Designing a minibinder against phosphomannomutase

The target is phosphomannomutase from Pseudomonadota: MTKLTCFKAYDIRGRLGEELNEDIAWRIGRAYGEYLKPKTIVLGGDVRLTSEALKLALAKGLQDAGVDVLDIGMSGTEEIYFATFHLGVDGGIEVTASHNPMDYNGMKLVREGARPISGDTGLRDVQRLAEAGDFPPVNEAARGSYRQISLRDAYIGHLLGYISVNNLTPLKLVFNAGNGAAGRSLTPSKRA

The starting binder is: GIRRINFNTYPDPDDPNGRVVIISDPELFADVVEDEVEIVADNGQTVTMPLSVIRTFLRYAENGIDVIIYRDGDRLRPRLIER

In silico complex, binder last:
Amino acid sequence: MTKLTCFKAYDIRGRLGEELNEDIAWRIGRAYGEYLKPKTIVLGGDVRLTSEALKLALAKGLQDAGVDVLDIGMSGTEEIYFATFHLGVDGGIEVTASHNPMDYNGMKLVREGARPISGDTGLRDVQRLAEAGDFPPVNEAARGSYRQISLRDAYIGHLLGYISVNNLTPLKLVFNAGNGAAGRSLTPSKRA
Amino acid sequence: GIRRINFNTYPDPDDPNGRVVIISDPELFADVVEDEVEIVADNGQTVTMPLSVIRTFLRYAENGIDVIIYRDGDRLRPRLIER
């Protein structure tokens, strides 16, 4: 039995290399698949390069457990929760460092309906299976599929429901990475 | 609560009667503690949304996906532009 210190009370977090790596991500994916026995799981990851590597190792572990994987690409945790509910799949995993230092990463796990998997709700069971590592032999004929999909249009459409437009049309809002300085104007204005 | 933030507007190249607010700088929102932000355009128009929605759209933009929100008739519509 291998001790996996990346399992915390509510999620997975660990120092890269020592506590969390691609081999451990594979074990987590395999253990999640054996524990939940899902048909289909959605995966996403944040912007870090290490998140993509861990996500793909997770996907391989899930597939080896017979689980189909839908990869929504670069995403936030809220997007995985939305995706799990919107697609009606059996769960989801987001690979995210969140606010941790650059040499860390982590995972947040949900089951059907985007219900959290935390210490008392399944995370300890996933940990136990991953630490034991005595998985059945991989059934190559039953390996799950892997597909990349985009839910951006659906997710942004969902977010529009929170916007109140209390004024005259037409006003267009553009969110971009341009020069960005609010209040920088050749035509000063500006009252409250 | 609601935090009010003023923005300049610019002519909309796609609509001679339209105006555009450009939102690019996450630092404008760094000290916001309110749940919602009211975007106050210099032409008197306003749009209110949760701070979390603004941060999500800015995260998309930071990752190379510009988000455009516009009114089409009676509905709001998004347009996503990948760079």
């Amino acid at each position: 039995m291998t001790k996996l210190t990346c399992f915390k009370a509510y999620d997975i977090r660990g120092r890269l290399g020592e506590e969390l790596n691609e081999d451990i991500a594979w074990r987590i994916g395999r253990a999640y698949g054996e524990y939940l026995k899902p048909k289909t799981i959605v995966l996403g990851g944040d912007v870090r390069l290490t998140s993509e590597a861990l996500k793909l190792a997770l996907a391989k572990g899930l597939q080896d457990a017979g689980v189909d994987v839908l990869d929504i690409g670069m995403s936030g945790t809220e997007e995985i929760y939305f995706a799990t509910f919107h697609l009606g799949v059996d769960g989801g995993i987001e690979v995210t460092a969140s606010h941790n230092p650059m040499d860390y990463n982590g995972m947040k796990l949900v089951r059907e309906g985007a219900r959290p998997i935390s210490g008392d709700t399944g995370l300890r069971d996933v940990q136990r299976l991953a630490e034991a590592g005595d998985f059945p032999p991989v059934n190559e004929a039953a390996r799950g599929s892997y597909r990349q999909i985009s839910l951006r249009d659906a997710y942004i459409g969902h977010l529009l429901g929170y916007i109140s437009v209390n004024n005259l049309t037409p006003l267009k809002l553009v969110f971009n990475a341009g020069n960005g300085a609010a209040g920088r104007s050749l035509t000063p204005s500006k009252r409250a | 609560g609601i935090r009010r933030i003023n923005f300049n507007t610019y002519p909309d190249p796609d609509d001679p009667n339209g105006r555009v607010v450009i939102i690019s700088d996450p630092e404008l929102f760094a000290d916001v503690v309110e749940d919602e932000v009211e975007i106050v355009a210099d032409n008197g128009q306003t749009v209110t949304m949760p701070l979390s929605v603004i941060r999500t759209f800015l995260r998309y933009a930071e990752n190379g996906i510009d988000v455009i929100i516009y009114r089409d008739g009676d509905r709001l519509r998004p347009r996503l532009i990948e760079r």

All structures and binding outcomes here are computed predictions, not measurements.

1. Should we expect Ile39→Leu, Pro50→Val and Ile68→Gln to leave binding intact, or change it? The binder's strand residues Ile39, Pro50 and Ile68 respectively graze the target's Leu173, touch Tyr162, and lie against Lys172 and Val174. Change it, for the worse, in the prediction. Val50 adds a backbone hydrogen bond to Tyr162, but Gln68 loses Lys172. A polar amide may suit this partly greasy spot poorly, though any of the edits could be responsible.

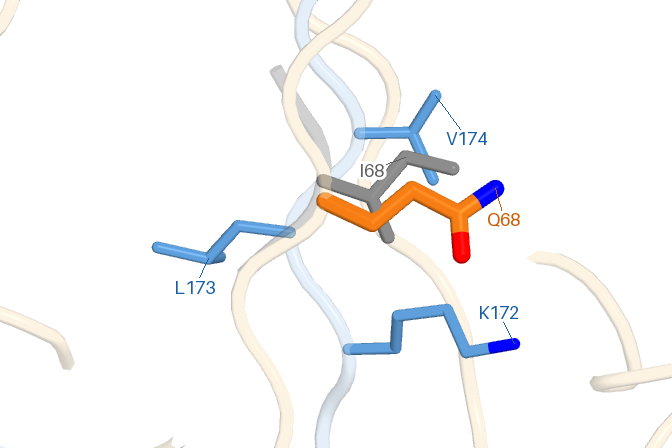
Ile68→Gln beside the target's Lys172 and Val174, with the old side chain gray, the new one orange and target residues blue. Dashes in these pictures mark polar contacts in a single prediction; the text counts only contacts that most of the models share.

2. True or false: the Asp25→Gln, Ile68→Val mutant is predicted to bind less tightly than the parent sequence, still the starting design. Loop residue Asp25 has no steady partner, while Ile68 meets the target's Lys172 and Val174. False; predicted binding is roughly equal. Val68 keeps both contacts, suggesting that a smaller hydrophobic group suffices, and Gln25 only brushes the target's Pro188. Neither edit is kept.

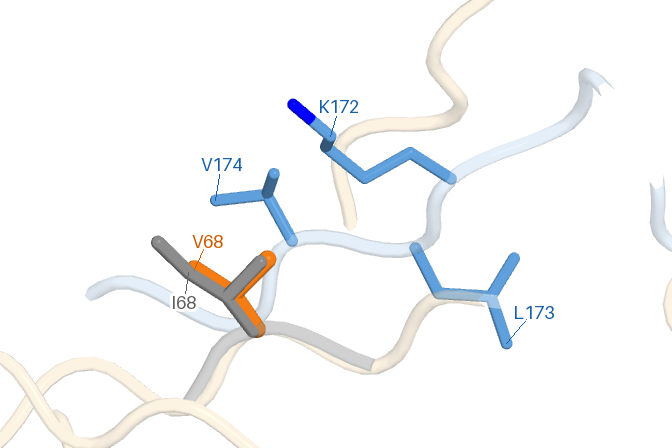
Ile68→Val near the target's Lys172 and Val174.

3. Which way, if any, does predicted binding move with Ser24→Val and Pro50→Asn? Loop residue Ser24 hydrogen-bonds to the target's Asn176, and Pro50 rests against Tyr162. Downward: predicted binding deteriorates sharply. The mutant cannot be placed on the target with confidence, so there are no reliable contacts to explain the drop or apportion the blame.

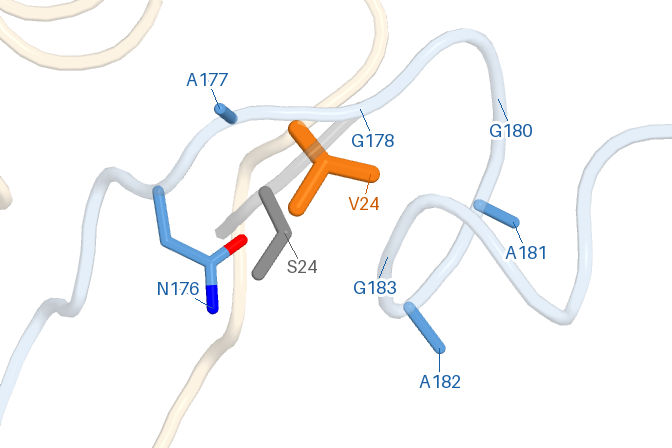
Ser24→Val near the target's Asn176, Ala177 and Gly178.

4. How do Val20→Leu, Ile22→Val and Arg71→Asn compare with the parent sequence? On the binder's second strand, Val20 touches the target's Lys172 and Val174, and Ile22 skims Val174 and Asn176; on the fifth, Arg71 meets Thr169. The mutant probably outperforms it and becomes the parent sequence. Leu20 retains only Lys172, Val22 still skims its neighbors, and Asn71 reaches Leu168. The binder's Gln45 and Thr46 gain hydrogen bonds to the target's Asn167 and Asn166. A snugger fit along that loop may explain the gain.

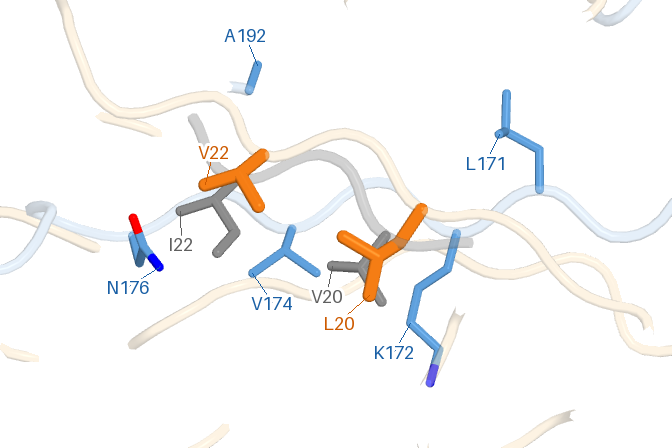
Ile22→Val and Val20→Leu beside the target's Lys172, Val174 and Asn176.

5. Weaker or stronger in the model: the binder with Gln45→Met, Thr48→Ile and Tyr60→Pro? Strand residues Gln45 and Thr48 hydrogen-bond to the target's Asn167 and Thr169, and to Ser164, respectively. Helical Tyr60 hydrogen-bonds to Glu79 and leans on Arg152 and Ile156. Far weaker, as modelled, and the binder shifts position. Ile48 keeps its backbone bond, but Met45 trades hydrogen bonds for nonpolar contact, and Pro60 merely grazes Ala177. Losing the tyrosine probably hurts, and proline may also distort the helix.

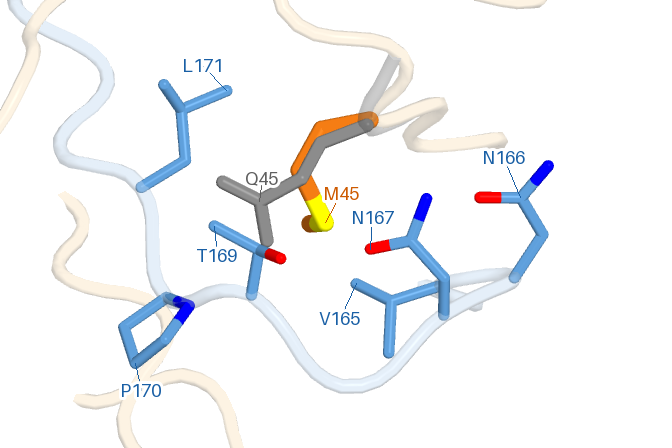
Gln45→Met near the target's Val165, Asn167, Thr169 and Leu171.

6. Would the Ser24→Pro, Ile68→Val mutant be expected to bind more weakly than the parent sequence, or more strongly? Ser24 hydrogen-bonds to the target's Asn176, and Ile68 covers Lys172 and Val174. More strongly, the prediction says, and both edits are carried forward. Pro24 gives up the hydrogen bond and settles against Pro188, while the binder's Leu20 takes over Val174 from Val68. Since Ile68→Val was part of a neutral pair earlier, proline is the likelier contributor, perhaps by stiffening its loop.

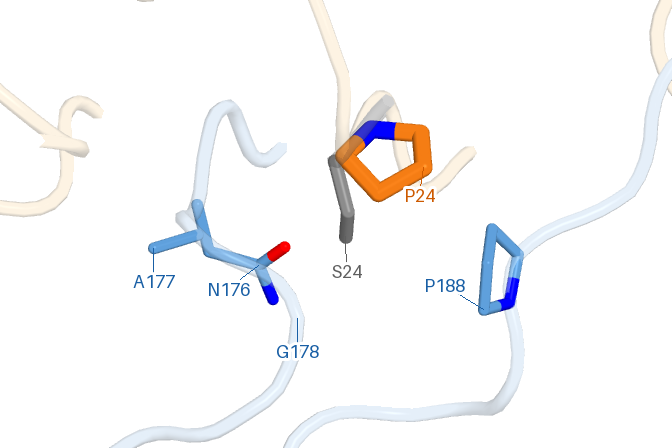
Ser24→Pro between the target's Asn176 and Pro188.

7. Should we expect Leu28→Lys, Leu58→Met and Ala61→Asn to alter binding? Loop residue Leu28 touches and hydrogen-bonds to the target's Lys190; in the helix, Leu58 meets Phe175 and Ala61 meets Asn176. Yes, for the worse, by prediction. Asn61 adds a hydrogen bond to the Phe175 backbone, but Lys28 and Met58 make no lasting contact. The lost packing plausibly outweighs the new bond, and Lys190 may repel another lysine.

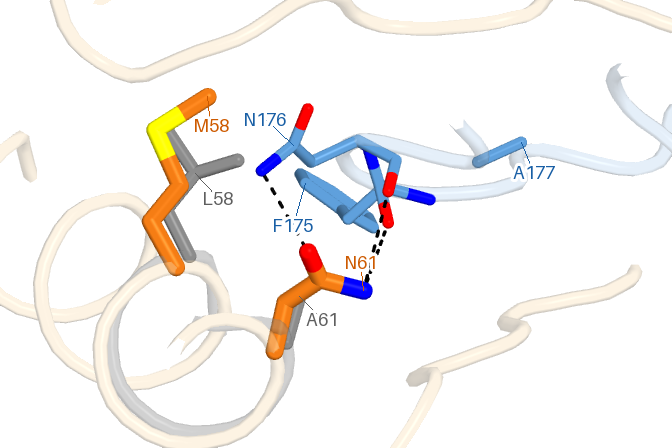
Ala61→Asn and Leu58→Met near the target's Phe175 and Asn176.

8. True or false: Tyr70→Glu with Arg83→Gln loosens predicted binding relative to the parent sequence. Strand residue Tyr70 lies over the target's Leu171 and Lys172, and terminal Arg83 just reaches Asn179. True, the mutant is predicted to bind less tightly. Gln83 touches Gly180 and hydrogen-bonds to the Ala181 backbone, but Glu70 hardly meets either former partner. With no salt bridge to Lys172 appearing, glutamate seems a poor substitute for the ring's broad surface.

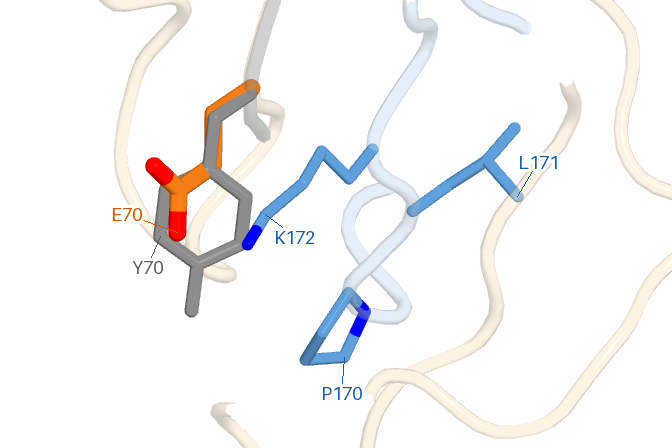
Tyr70→Glu beside the target's Leu171 and Lys172.

9. In which direction, if any, do Asp25→Ser and Arg59→Asn move computed binding? Asp25 has no regular contact, whereas helical Arg59 forms a salt bridge with the target's Glu79. Downward: computed binding deteriorates. Ser25 only brushes Asn176, and the short, neutral Asn59 holds on to nothing. The missing charge pair is the likeliest cause.

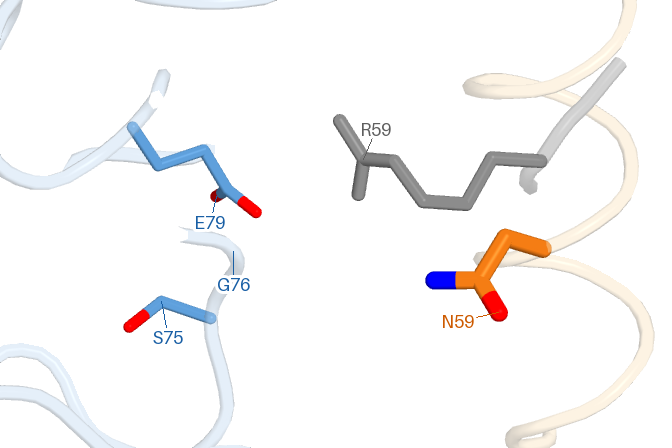
Arg59→Asn near the target's Glu79.

10. How does the Ile23→Phe, Asp42→Tyr, Val67→Tyr mutant measure up? Strand residue Ile23 pairs its backbone with the target's Val174 and Asn176 and touches Phe175; Val67 pairs with Phe175; loop residue Asp42 is unengaged. It probably underperforms the parent sequence. Phe23 adds Leu173 and Tyr42 stays free, while Tyr67 reaches Arg152 and Ile156 but loses its backbone pairing. The binder's Met49 and Ile54 also leave Phe175, suggesting that the added rings crowd this hydrophobic cluster.

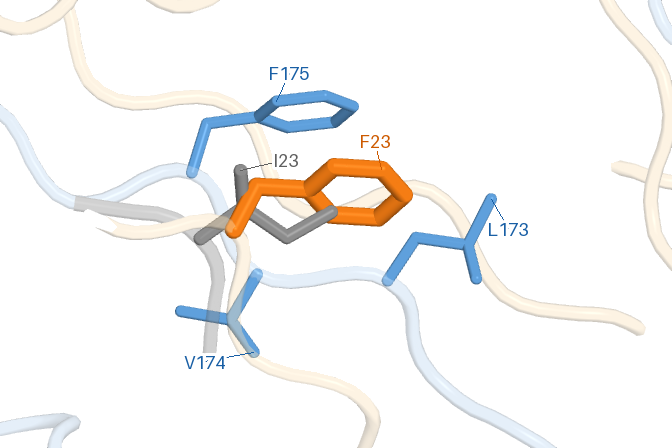
Ile23→Phe beside the target's Leu173, Val174 and Phe175.

11. Weaker or stronger, as computed: the binder with Ile23→Leu and Arg59→Asp? Ile23 makes backbone bonds to the target's Val174 and Asn176 and touches Phe175, while Arg59 pairs with Glu79. Weaker, according to the prediction. Leu23 gains Leu173 but drops the Asn176 bond, perhaps because leucine favors strands less than isoleucine does. Asp59 loses the salt bridge and may be repelled by Glu79.

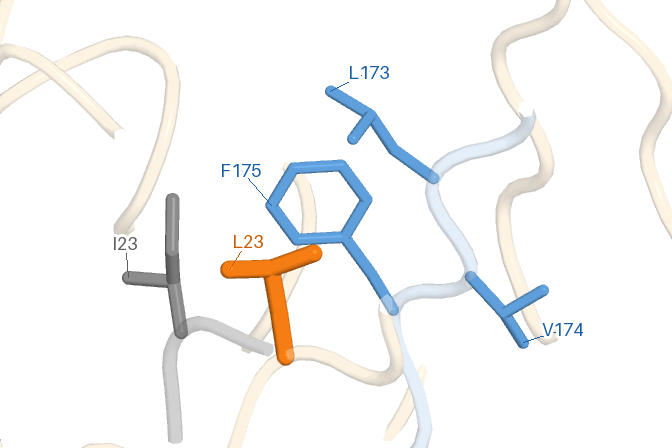
Ile23→Leu next to the target's Leu173, Val174 and Phe175.

12. Would Asn6→Gln with Tyr60→Asp weaken predicted binding or strengthen it? Asn6, on the first strand, lightly touches the target's Lys190 through Ala192, while Tyr60 engages Glu79, Arg152 and Ile156. Weaken it greatly, in the model. Gln6 only skims Ser189. Asp60 forms a salt bridge with Arg152 but abandons Glu79 and Ile156. Both mutants lacking Tyr60 fare very badly, suggesting that this site wants a large ring with a hydrogen-bonding tip.

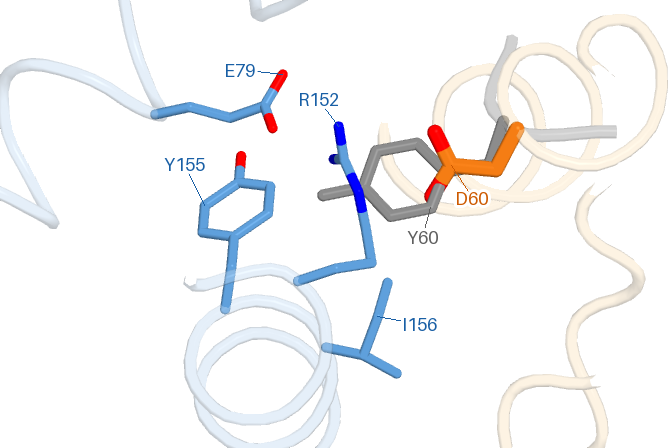
Tyr60→Asp among the target's Glu79, Arg152 and Ile156.

13. Should we expect binding to stay as it is with Ile5→Leu and Leu20→Pro? Strand residue Ile5 touches the target's Lys190, and Leu20 spans Lys172 and Val174. No, it is predicted to worsen. Leu5 loses its contact and Pro20 keeps only Lys172. The binder's Arg19 loses backbone pairing with the target, and Asp14 loses its salt bridge to Lys172, though Asp15 gains one. Proline, lacking an amide hydrogen, probably disrupts the strand.

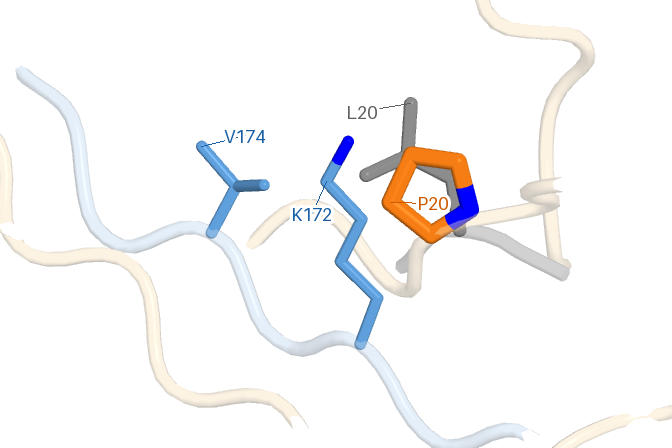
Leu20→Pro near the target's Lys172 and Val174, with the old binder laid onto the new pose.

14. True or false: the Asn8→Arg, Arg59→Ser, Val68→Tyr mutant is predicted to bind less tightly than the parent sequence. Loop residue Asn8 grazes the target's Ser189, Arg59 pairs with Glu79, and Val68 touches Lys172. True, as computed. Tyr68 adds Val174, but Arg8 and Ser59 have no stable partners. Every replacement of Arg59 accompanies a decline, which points to its charge, although it is never edited alone.

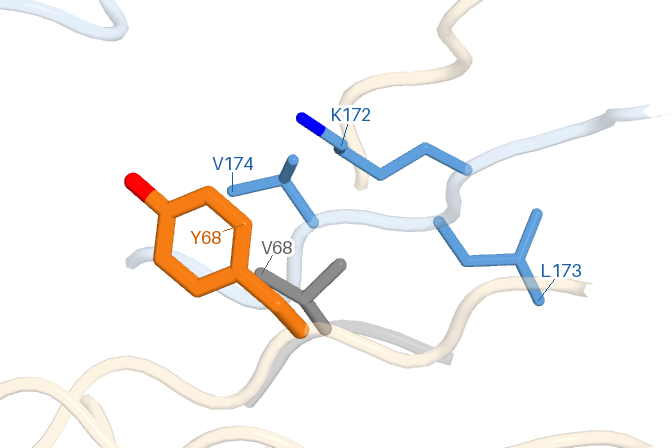
Val68→Tyr beside the target's Lys172 and Val174.

15. Where, if anywhere, do Asn8→Thr and Pro24→Tyr take modelled binding? Asn8 makes slight contact with the target's Ser189, and Pro24 sits against Pro188. Downward: predicted binding falls. Thr8 has no steady partner, and Tyr24 leaves Pro188 for Asn176 and Gly178. This loop may be better served by a compact, rigid proline than by a bulky aromatic group.

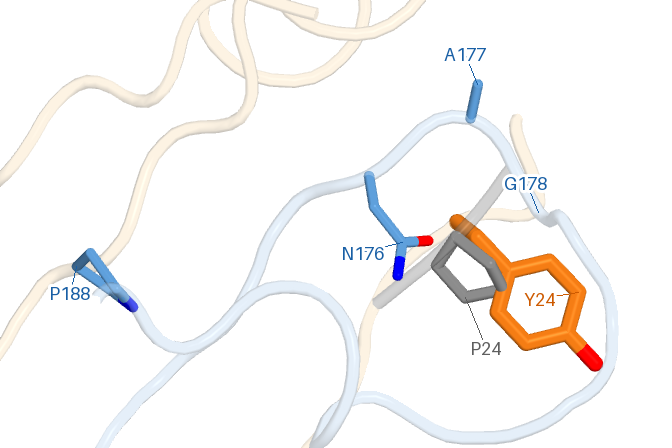
Pro24→Tyr near the target's Asn176, Gly178 and Pro188.

16. How do Asp15→Lys and Met49→Ala affect the binder? Loop residue Asp15 brushes the target's Pro170, while strand residue Met49 bridges Ile163 and Phe175. The mutant probably underperforms the parent sequence. Lys15 makes fuller contact with Pro170, but Ala49 reaches only Ile163. Shortening the side chain likely leaves a gap beside Phe175.

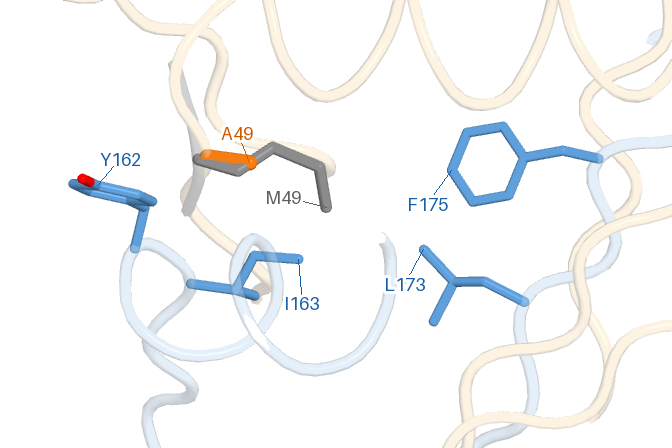
Met49→Ala near the target's Ile163 and Phe175.

17. Weaker or stronger, as modelled: the binder with Ile5→Leu and Pro78→His? Ile5 touches the target's Lys190, and Pro78, on the sixth strand, rests against Ile156 and Leu160 of a target helix. Stronger, by prediction, and both edits are kept. Leu5 preserves its contact. His78 retains both hydrophobic partners and hydrogen-bonds to the side chain and backbone of Asp153. Adding polar bonds without sacrificing packing makes histidine the likelier source of the gain.

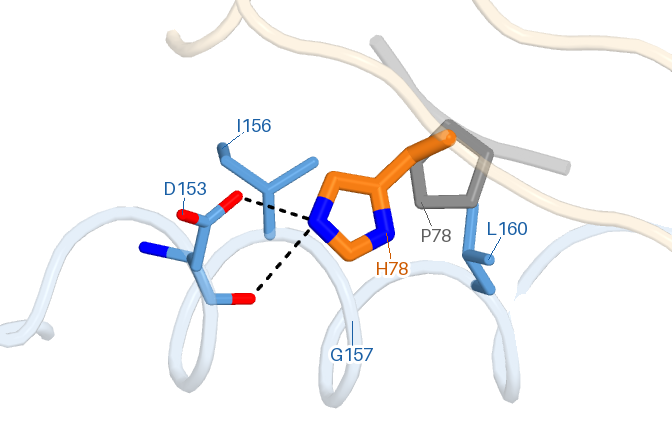
Pro78→His beside the target's Asp153, Ile156 and Leu160.

The best design carries Ile5→Leu, Val20→Leu, Ile22→Val, Ser24→Pro, Ile68→Val, Arg71→Asn and Pro78→His. It has a confidently modelled interface and is predicted to bind far better than the start: GIRRLNFNTYPDPDDPNGRLVVIPDPELFADVVEDEVEIVADNGQTVTMPLSVIRTFLRYAENGIDVVIYNDGDRLRHRLIER

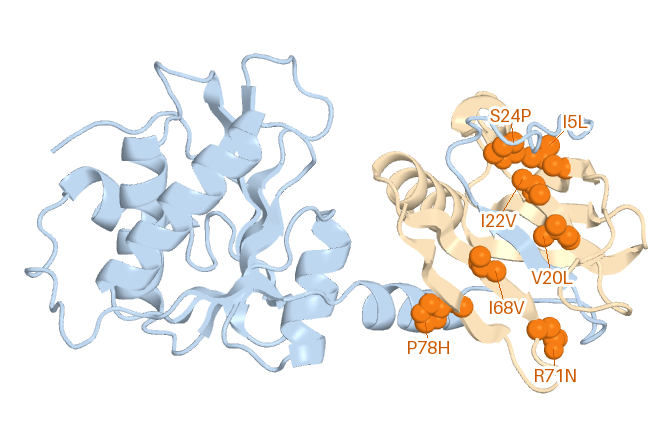
The final complex, with the target pale blue, the binder pale orange and side chains that differ from the start as orange spheres.

The predictions favor a binder whose strands, at positions 19–23 and 67–71, pair with the target's backbone from Pro170 to Asn176. Around that framework, hydrophobic binder residues such as Ile23, Met49, Phe57 and Leu58 surround the target's Phe175. Leucine at 20 and valine at 68 cover the target's Lys172 and Val174, with Tyr70, Asp12 and Asp14 also attending the lysine.

At the edges, the predictions favor tyrosine at binder position 60 for the target's Glu79, Arg152 and Ile156, histidine at 78 for Asp153, glutamine at 45 for Asn167, and proline at 24. Arg59 seems worth keeping, although its salt bridge is absent from the final model. As most of these preferences come from combined edits, they remain inferences. The changes to avoid appear to be proline at 20 or 60, extra rings at 23 and 67, a shortened side chain at 49, and polar groups that cost existing packing.